Biochemist: A cysteine sits among histidines and phenylalanines at the site on our target, a bacterial parvulin-like PPIase.

The target sequence is: MPQAEARHILVEDETLCAELKSKIQNGEDFSEVAKTHSICPSSQQGGDLGKFGPGQMVQEFDSVVFSTDLNEVQGPIKTQFGYHLIEVTSRTD

The starting nanobody is: QLQLVESGGGLVQAGGSLRLSCTASGSSYRMGWFRQGPGKEREFVASISRKGGKTYYVDSVKGRFTISRDNAKNTLYLQMNSLKSEDTAVYYCAASDTDDPVIFHHWGKGTRVTVSS

Predicted structure:
């Protein structure tokens, strides 16, 4: 069964989400950006979502987490909660 | 290990109603319901925050399903009204180790709902 670890940032504004993505791509630390800007409780742990398998996430995340390259920030991803950045930090078969 | 036990599934005619329950072995953060229909991947249905103030639903069930929880009883509910044949699935209770809205870490074994036309 495949397993993944990931972290995410949630913000309400799409423009802010895109700006934060650019900052991370230009070298800002994902964890510190999450602590500063994410409105989710996970912000206190740098956006960490822990370990999970397929089907344990909302559909918009699930397809990204199990198809994207590791350690590359993805997004903005729109959900009914707002706009997300997500980065997969490990994935097993 | 948090344990989740679903109940309330069964056979019901289209247009009918069912109420699902899920009893947790202890307190938890966000809880939710997922379902897996025949030949499909498991999909999100609804979730509710630890304190009950924030609820989310997949669009196909909005207005028909209501999620609620009773924290004194460690119990999660799903009231399903106006059921359609496409609602036929095994329904899974889920709980998260956080209040983050996107991920669930603990899962029940499921209860089967069959909607006949």
């Amino acid at each position: 069964m495949p397993q993944a670890e990931a972290r995410h940032i949630l913000v309400e504004d799409e423009t802010l989400c895109a700006e934060l993505k650019s900052k991370i791509q230009n070298g800002e630390d994902f964890s510190e950006v999450a602590k500063t800007h994410s409105i989710c409780p996970s912000s206190q742990q740098g956006g960490d979502l822990g370990k999970f398998g397929p089907g344990q996430m909302v559909q918009e995340f699930d397809s990204v987490v199990f198809s994207t390259d590791l350690n590359e920030v993805q997004g903005p991803i729109k959900t009914q909660f707002g706009y997300h950045l997500i980065e997969v930090t490990s994935r097993t078969d | 290990q948090l344990q989740l036990v679903e109940s309330g599934g069964g056979l019901v005619q289209a247009g009918g109603s069912l109420r699902l329950s899920c009893t947790a072995s202890g307190s938890s953060y966000r809880m939710g319901w997922f379902r897996q229909g025949p030949g499909k991947e498991r999909e999100f249905v609804a979730s509710i925050s630890r304190k009950g103030g924030k609820t989310y639903y997949v669009d196909s069930v909005k207005g028909r399903f209501t999620i609620s929880r009773d924290n004194a009883k460690n119990t999660l509910y799903l009231q399903m009204n106006s059921l359609k044949s496409e609602d036929t699935a095994v329904y899974y209770c889920a709980a998260s180790d956080t209040d983050d809205p996107v991920i669930f870490h603990h899962w029940g074994k499921g209860t089967r709902v069959t909607v006949s036309s």

How do they meet?

Structural biologist: All the structures and binding changes here are computed predictions, not measurements. Numbering runs sequentially along each chain. The nanobody's CDR3 loop makes most of the contacts, spanning the target's polar His8 and Ser42, that cysteine, Cys40, and a hydrophobic surface including Leu49, Phe52, Phe61 and Phe81.

Biochemist: What happens if the nanobody changes tyrosine 56 to asparagine and phenylalanine 104 to isoleucine?

Structural biologist: The variant ranks lower than the start. Tyr56, just past CDR2, originally rests against target Gln80 and Phe81, while the backbone of Phe104 hydrogen-bonds to target Gln56. The variant has no reliable pose, and neither substitution can be singled out.

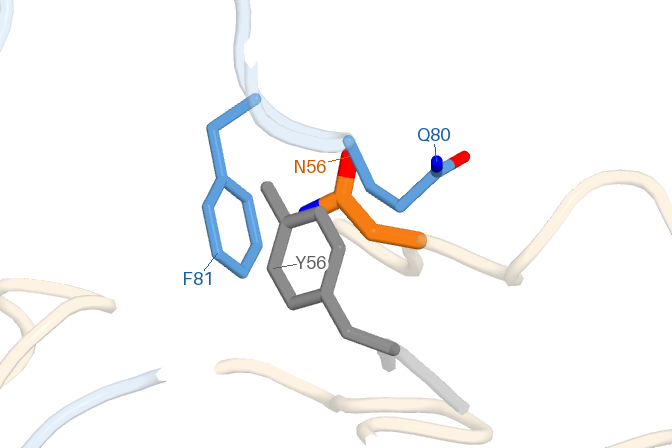
Tyrosine 56 to asparagine near target Gln80 and Phe81, with the old side chain gray, the new one orange and target residues blue. Throughout, dashed lines are the polar contacts of just the one model drawn; the text follows the consensus of the predictions, so the two can differ.

Biochemist: And tyrosine 56 to phenylalanine with proline 101 to isoleucine?

Structural biologist: Predicted affinity is about the same, so the start remains the current lead. Phe56 keeps target Phe81 but loses Gln80, and Ile101 touches target Cys40 and Phe81 as proline does. The tyrosine hydroxyl seems dispensable.

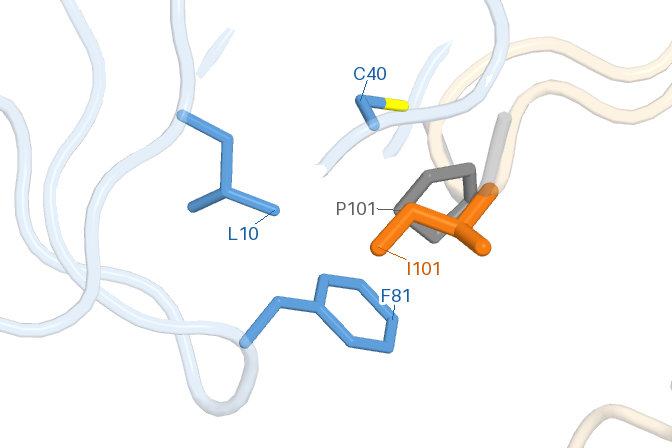
Proline 101 to isoleucine, with target Leu10, Cys40 and Phe81.

Biochemist: What about tyrosine 29 to glycine and aspartate 100 to glutamate?

Structural biologist: The modelled interaction gets stronger, and both carry forward. Glu100 keeps aspartate's hydrogen bonds to target His8 and Ser42, and its packing shifts from Ser42 to His8. The extra methylene may place the carboxylate more comfortably. Position 29, in CDR1, has no lasting target contact either way, though it could still contribute.

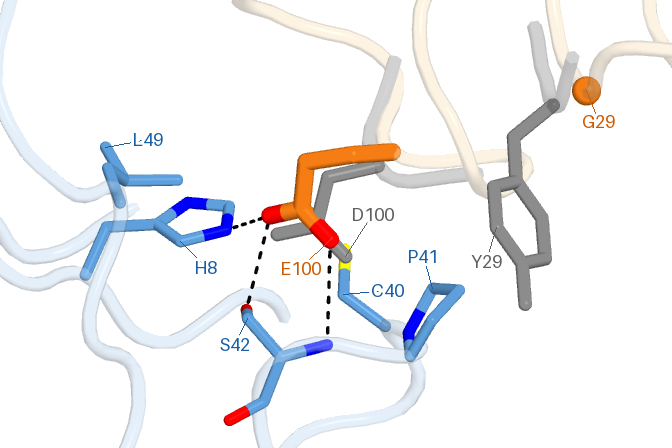
Aspartate 100 to glutamate and tyrosine 29 to glycine, with target His8, Cys40 and Ser42.

Biochemist: Phenylalanine 104 to valine, alone?

Structural biologist: It is predicted to bind worse than the current lead. Val104 keeps the backbone pairing with target Gln56 and even adds contacts there. However, the nanobody's Arg42 loses its hydrogen bond to target Gly55, and its Phe44 leaves target Val58. A small branched side chain may alter how the framework sits.

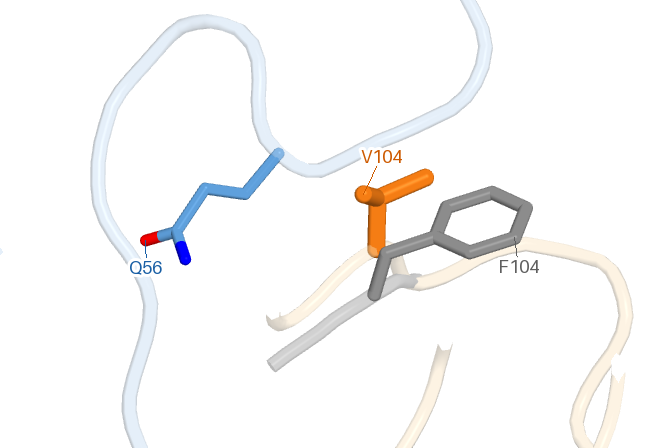
Phenylalanine 104 to valine beside target Gln56.

Biochemist: How about tyrosine 56 to threonine with threonine 98 to valine?

Structural biologist: Predicted affinity decreases sharply. In the current lead, Tyr56 lies against target Phe81, and Thr98 in CDR3 only grazes target Pro41. Losing the aromatic contact is a plausible cause, but the variant cannot be placed with confidence.

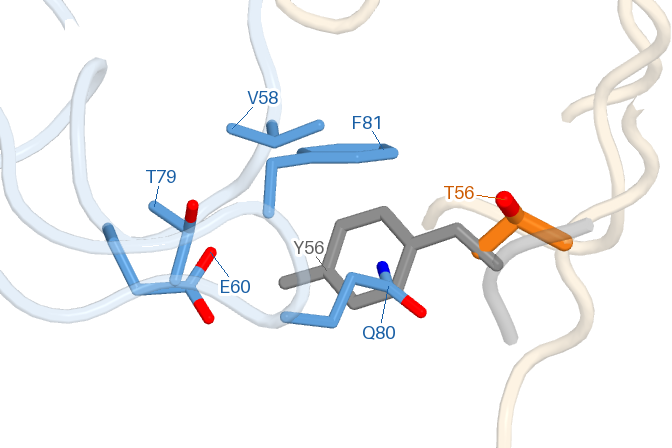
Tyrosine 56 to threonine, with target Val58, Gln80 and Phe81.

Biochemist: And tyrosine 56 to methionine with threonine 98 to isoleucine?

Structural biologist: That ranks lower than the current lead, again without a dependable pose. Flexible methionine may be a poor replacement for a flat ring against target Phe81, although removing the hydroxyl at nanobody position 98 could also matter.

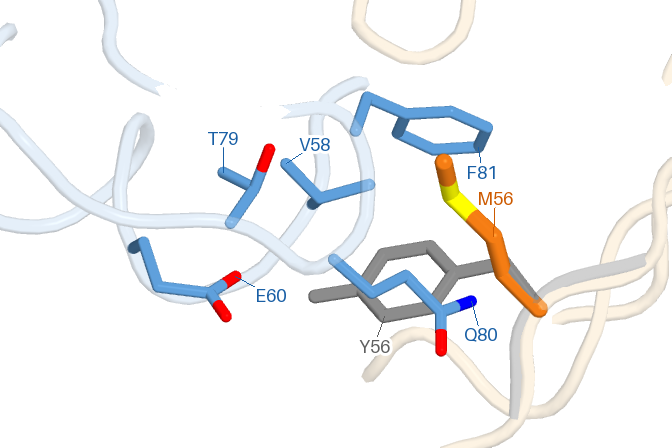
Tyrosine 56 to methionine, laid onto the earlier design's pose, near target Gln80 and Phe81.

Biochemist: What does phenylalanine 104 to tyrosine do?

Structural biologist: Predicted affinity increases, making this the current lead. The backbone bond to target Gln56 persists. Elsewhere, Glu100 shifts its packing from target His8 to Ser42, and nanobody Phe44 and Trp107 lose contact with target Val58 and Gln56, respectively. The new hydroxyl has no evident target partner, so the contacts don't explain the gain.

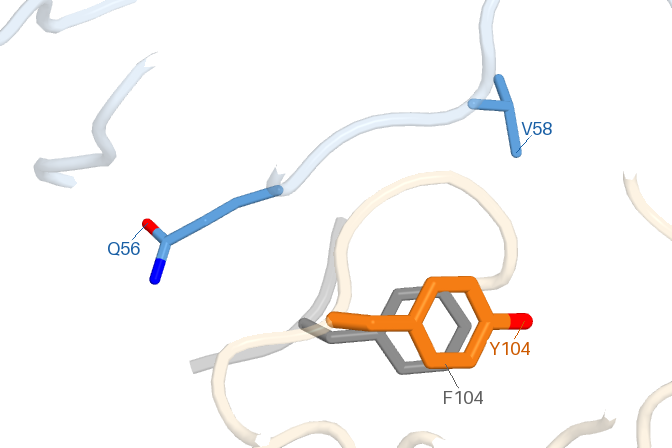
Phenylalanine 104 to tyrosine, with target Gln56 and Val58.

Biochemist: Serine 96 to glycine together with isoleucine 103 to arginine?

Structural biologist: The modelled interaction gets weaker. Arg103 retains isoleucine's contacts with target Phe52 and Met57 and adds a hydrogen bond to the backbone of target Lys51. Putting a charge on this greasy patch may cost more than that bond repays. Position 96 makes no steady contact, but glycine could loosen CDR3.

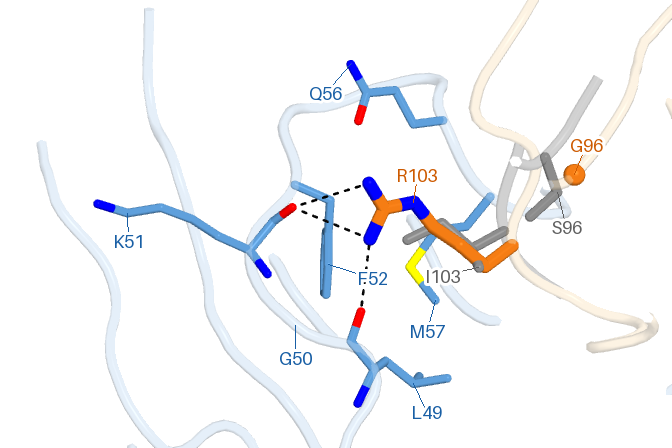
Isoleucine 103 to arginine and serine 96 to glycine, with target Lys51, Phe52 and Met57.

Biochemist: What about the nanobody's lysine 51 to serine, with isoleucine 103 to proline?

Structural biologist: It ranks far lower, and no trustworthy pose emerges. The lysine, in CDR2, has no stable target contact, whereas Ile103 covers target Phe52 and Met57. Proline restricts the backbone and may distort it right between the main-chain hydrogen bonds made by nanobody residues 102 and 104.

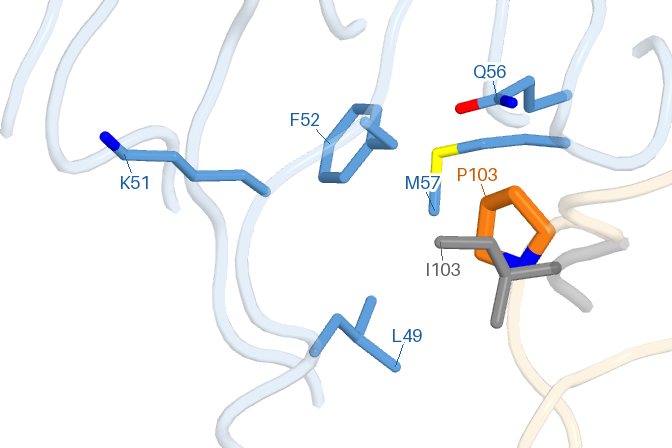
Isoleucine 103 to proline, laid onto the earlier design's pose, near target Phe52 and Met57.

Biochemist: And threonine 55 to isoleucine with isoleucine 103 to leucine?

Structural biologist: This variant is predicted to bind better, and both substitutions join the current lead. Leu103 keeps target Phe52 and Met57 while also reaching Leu49 and Gln56. Moving the branch one carbon outward seems to suit the patch. Position 55 has no persistent target contact before or after, but its share cannot be separated.

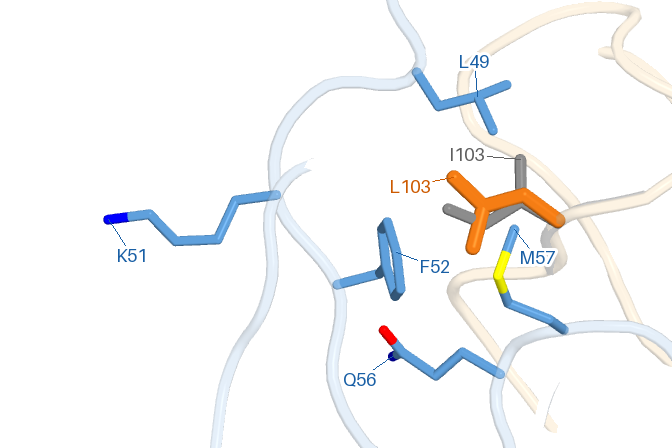
Isoleucine 103 to leucine, with target Leu49, Phe52, Gln56 and Met57.

Biochemist: How does glutamate 100 to threonine fare with histidine 105 to glutamate?

Structural biologist: The modelled interaction gets much weaker. Thr100 loses the hydrogen bonds to target His8 and Ser42 and merely brushes Cys40, Pro41 and Leu49. Glu105 preserves histidine's backbone bond to target Gln56. That points toward position 100, where threonine is short and uncharged, though the new charge at 105 may contribute.

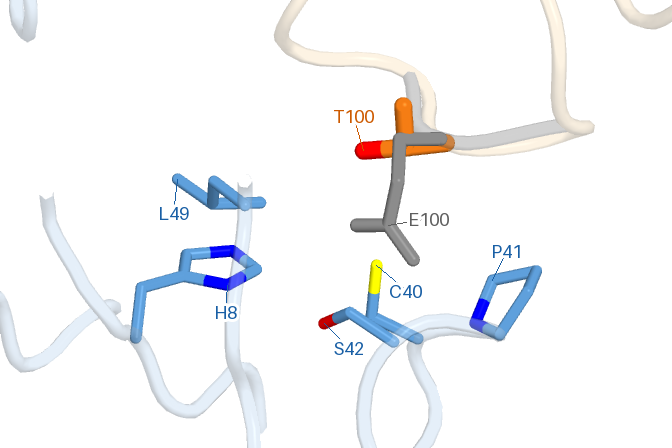
Glutamate 100 to threonine, with target His8, Cys40 and Ser42.

Biochemist: Lysine 54 to serine plus leucine 103 to proline?

Structural biologist: Predicted affinity decreases greatly, and the pose is uncertain. Lys54 in CDR2 has no steady partner, while Leu103 spans target Leu49, Phe52, Gln56 and Met57. Two large losses now share Pro103, making it the likelier cause.

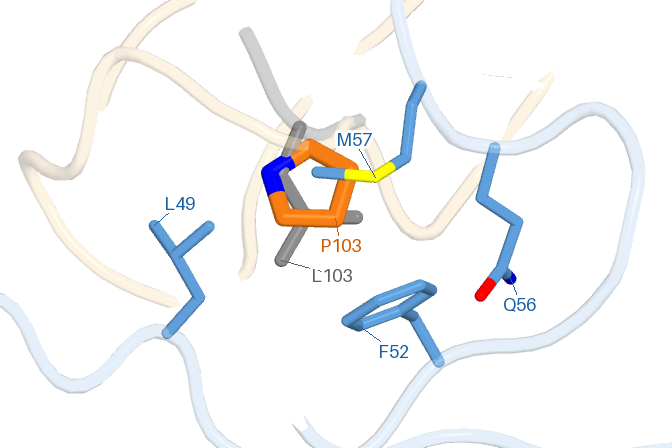
Leucine 103 to proline, laid onto the earlier design's pose, near target Leu49, Phe52 and Met57.

Biochemist: What about glutamate 100 to tyrosine and tyrosine 104 to tryptophan?

Structural biologist: It is predicted to bind far worse, with no convincing placement. A bulky neutral ring probably cannot reproduce glutamate's bonds to target His8 and Ser42. Tryptophan might also disturb the backbone pairing with target Gln56.

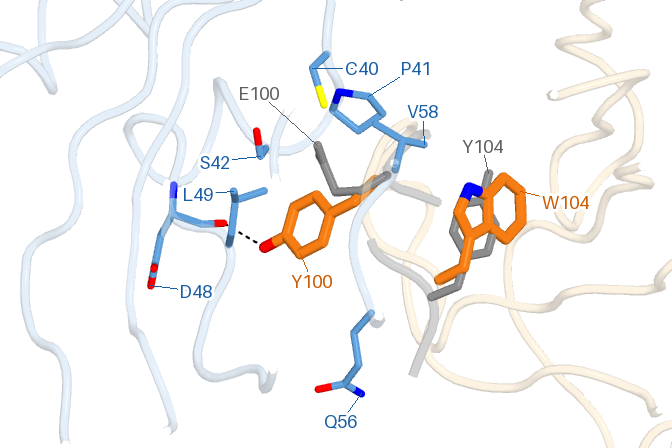
Glutamate 100 to tyrosine and tyrosine 104 to tryptophan, with target Ser42, Leu49 and Gln56.

Biochemist: And valine 102 to methionine with histidine 105 to glutamine?

Structural biologist: The pair ranks lower. Val102 nestles among target His8, Leu49, Val58, Phe61 and Phe81. Met102 keeps the backbone bond to target Val58 but loses Leu49 and Phe81, suggesting that a long chain fits less well than a compact one. Gln105 also loses the backbone bond to target Gln56, so either substitution could be responsible.

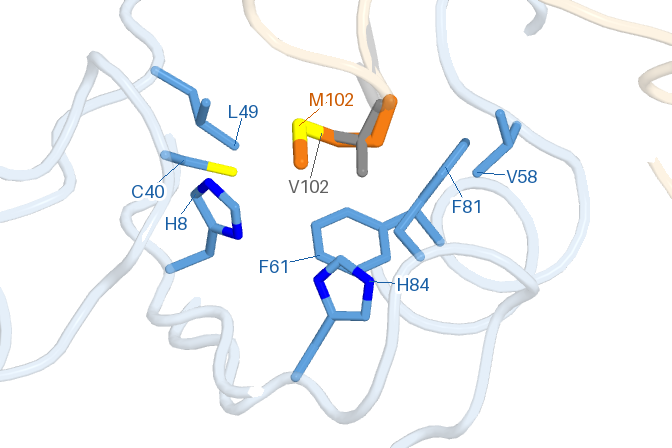
Valine 102 to methionine, with target His8, Leu49, Val58, Phe61 and Phe81.

Biochemist: Valine 102 to glutamate with tyrosine 104 to histidine?

Structural biologist: The modelled interaction becomes far weaker, leaving no reliable pose. Burying a carboxylate in valine's place, beside target Phe61 and Phe81, would probably be costly. Whether His104 keeps the backbone bond to target Gln56 is unknown.

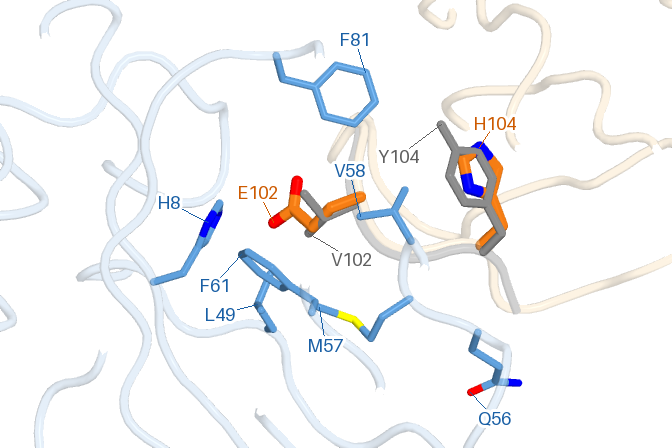
Valine 102 to glutamate and tyrosine 104 to histidine, with target Gln56, Phe61 and Phe81.

Biochemist: What happens with tyrosine 56 to phenylalanine and valine 102 to threonine?

Structural biologist: Predicted affinity decreases. Phe56 still meets target Phe81. Thr102 holds the backbone bond to target Val58 but loses His8 and Leu49. Since Phe56 appears tolerated in an earlier variant, suspicion falls on threonine, which has valine's shape but brings a hydroxyl into a largely nonpolar pocket.

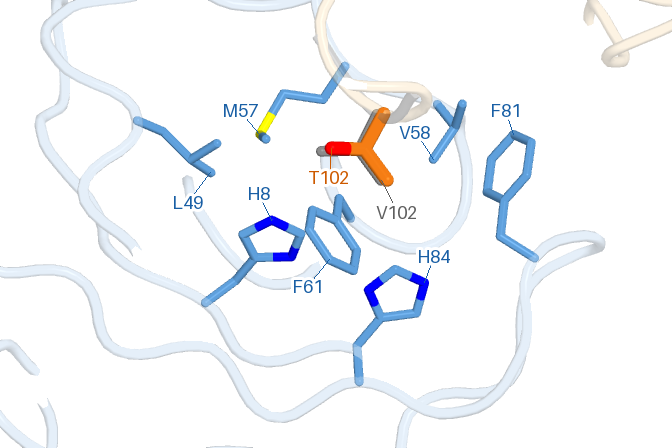
Valine 102 to threonine, with target His8, Leu49, Val58 and Phe61.

Biochemist: And leucine 103 to phenylalanine by itself?

Structural biologist: That is predicted to bind worse. Phe103 keeps target Phe52, Gln56 and Met57 but gives up Leu49. Nanobody Val102 also loses target His8, and His105 its backbone bond to target Gln56. The larger ring may nudge the loop out of place.

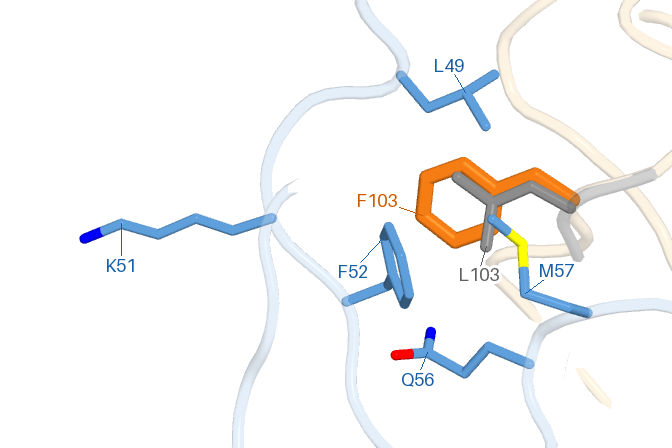
Leucine 103 to phenylalanine, with target Leu49, Phe52, Gln56 and Met57.

Biochemist: What about serine 28 to threonine?

Structural biologist: The ranking is essentially unchanged, and the current lead stays. Neither residue at this CDR1 position has a steady target contact. Nanobody Val102 loses its contact with target His8, apparently at little cost.

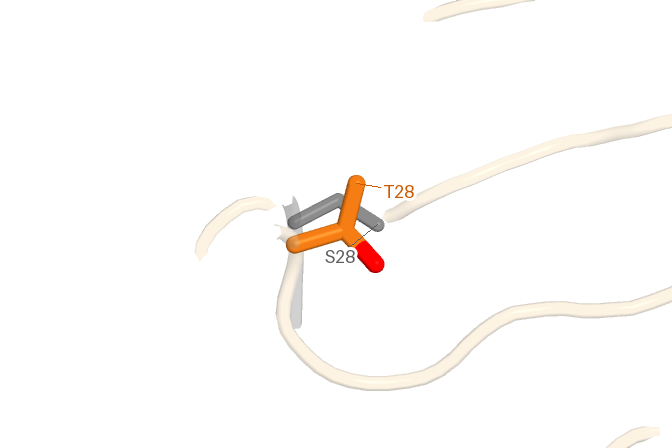
Serine 28 to threonine, with no target residue close enough to be drawn.

Biochemist: Which design is best overall?

Structural biologist: The one combining tyrosine 29 to glycine, threonine 55 to isoleucine, aspartate 100 to glutamate, isoleucine 103 to leucine and phenylalanine 104 to tyrosine. It is predicted to bind far better than the start, with moderate confidence in the modelled interface.

Its sequence is: QLQLVESGGGLVQAGGSLRLSCTASGSSGRMGWFRQGPGKEREFVASISRKGGKIYYVDSVKGRFTISRDNAKNTLYLQMNSLKSEDTAVYYCAASDTDEPVLYHHWGKGTRVTVSS

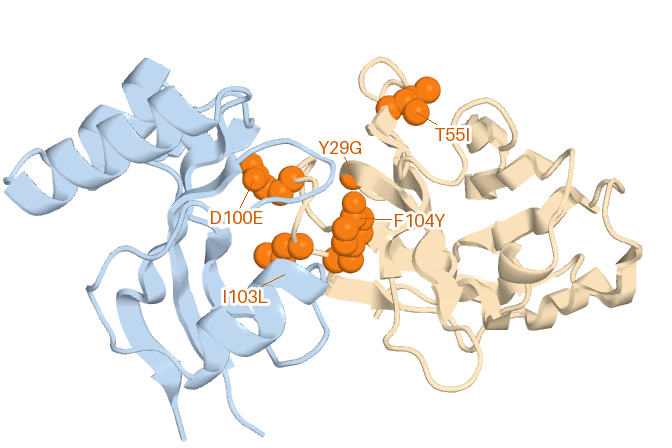
The whole final complex, target pale blue and nanobody pale orange, with side chains that differ from the start as orange spheres.

Biochemist: So what does this target want from a binder?

Structural biologist: The predictions favor an interface carried by CDR3. Glu100 reaches the target's His8 and Ser42. Compact, nonpolar Val102 fills the pocket by target Phe61 and Phe81, and Leu103 covers target Leu49, Phe52 and Met57. Backbone bonds from binder positions 102, 104 and 105 fasten the loop to target Val58 and Gln56. Tyrosine is preferred at 104, for unclear reasons, and an aromatic ring at binder position 56 appears useful against target Phe81.

They disfavor phenylalanine at 103 and valine at 104. With less certainty, because the substitutions come in pairs, they also argue against threonine or tyrosine at 100, a polar, charged or longer side chain at 102, proline or arginine at 103, and losing the ring at 56.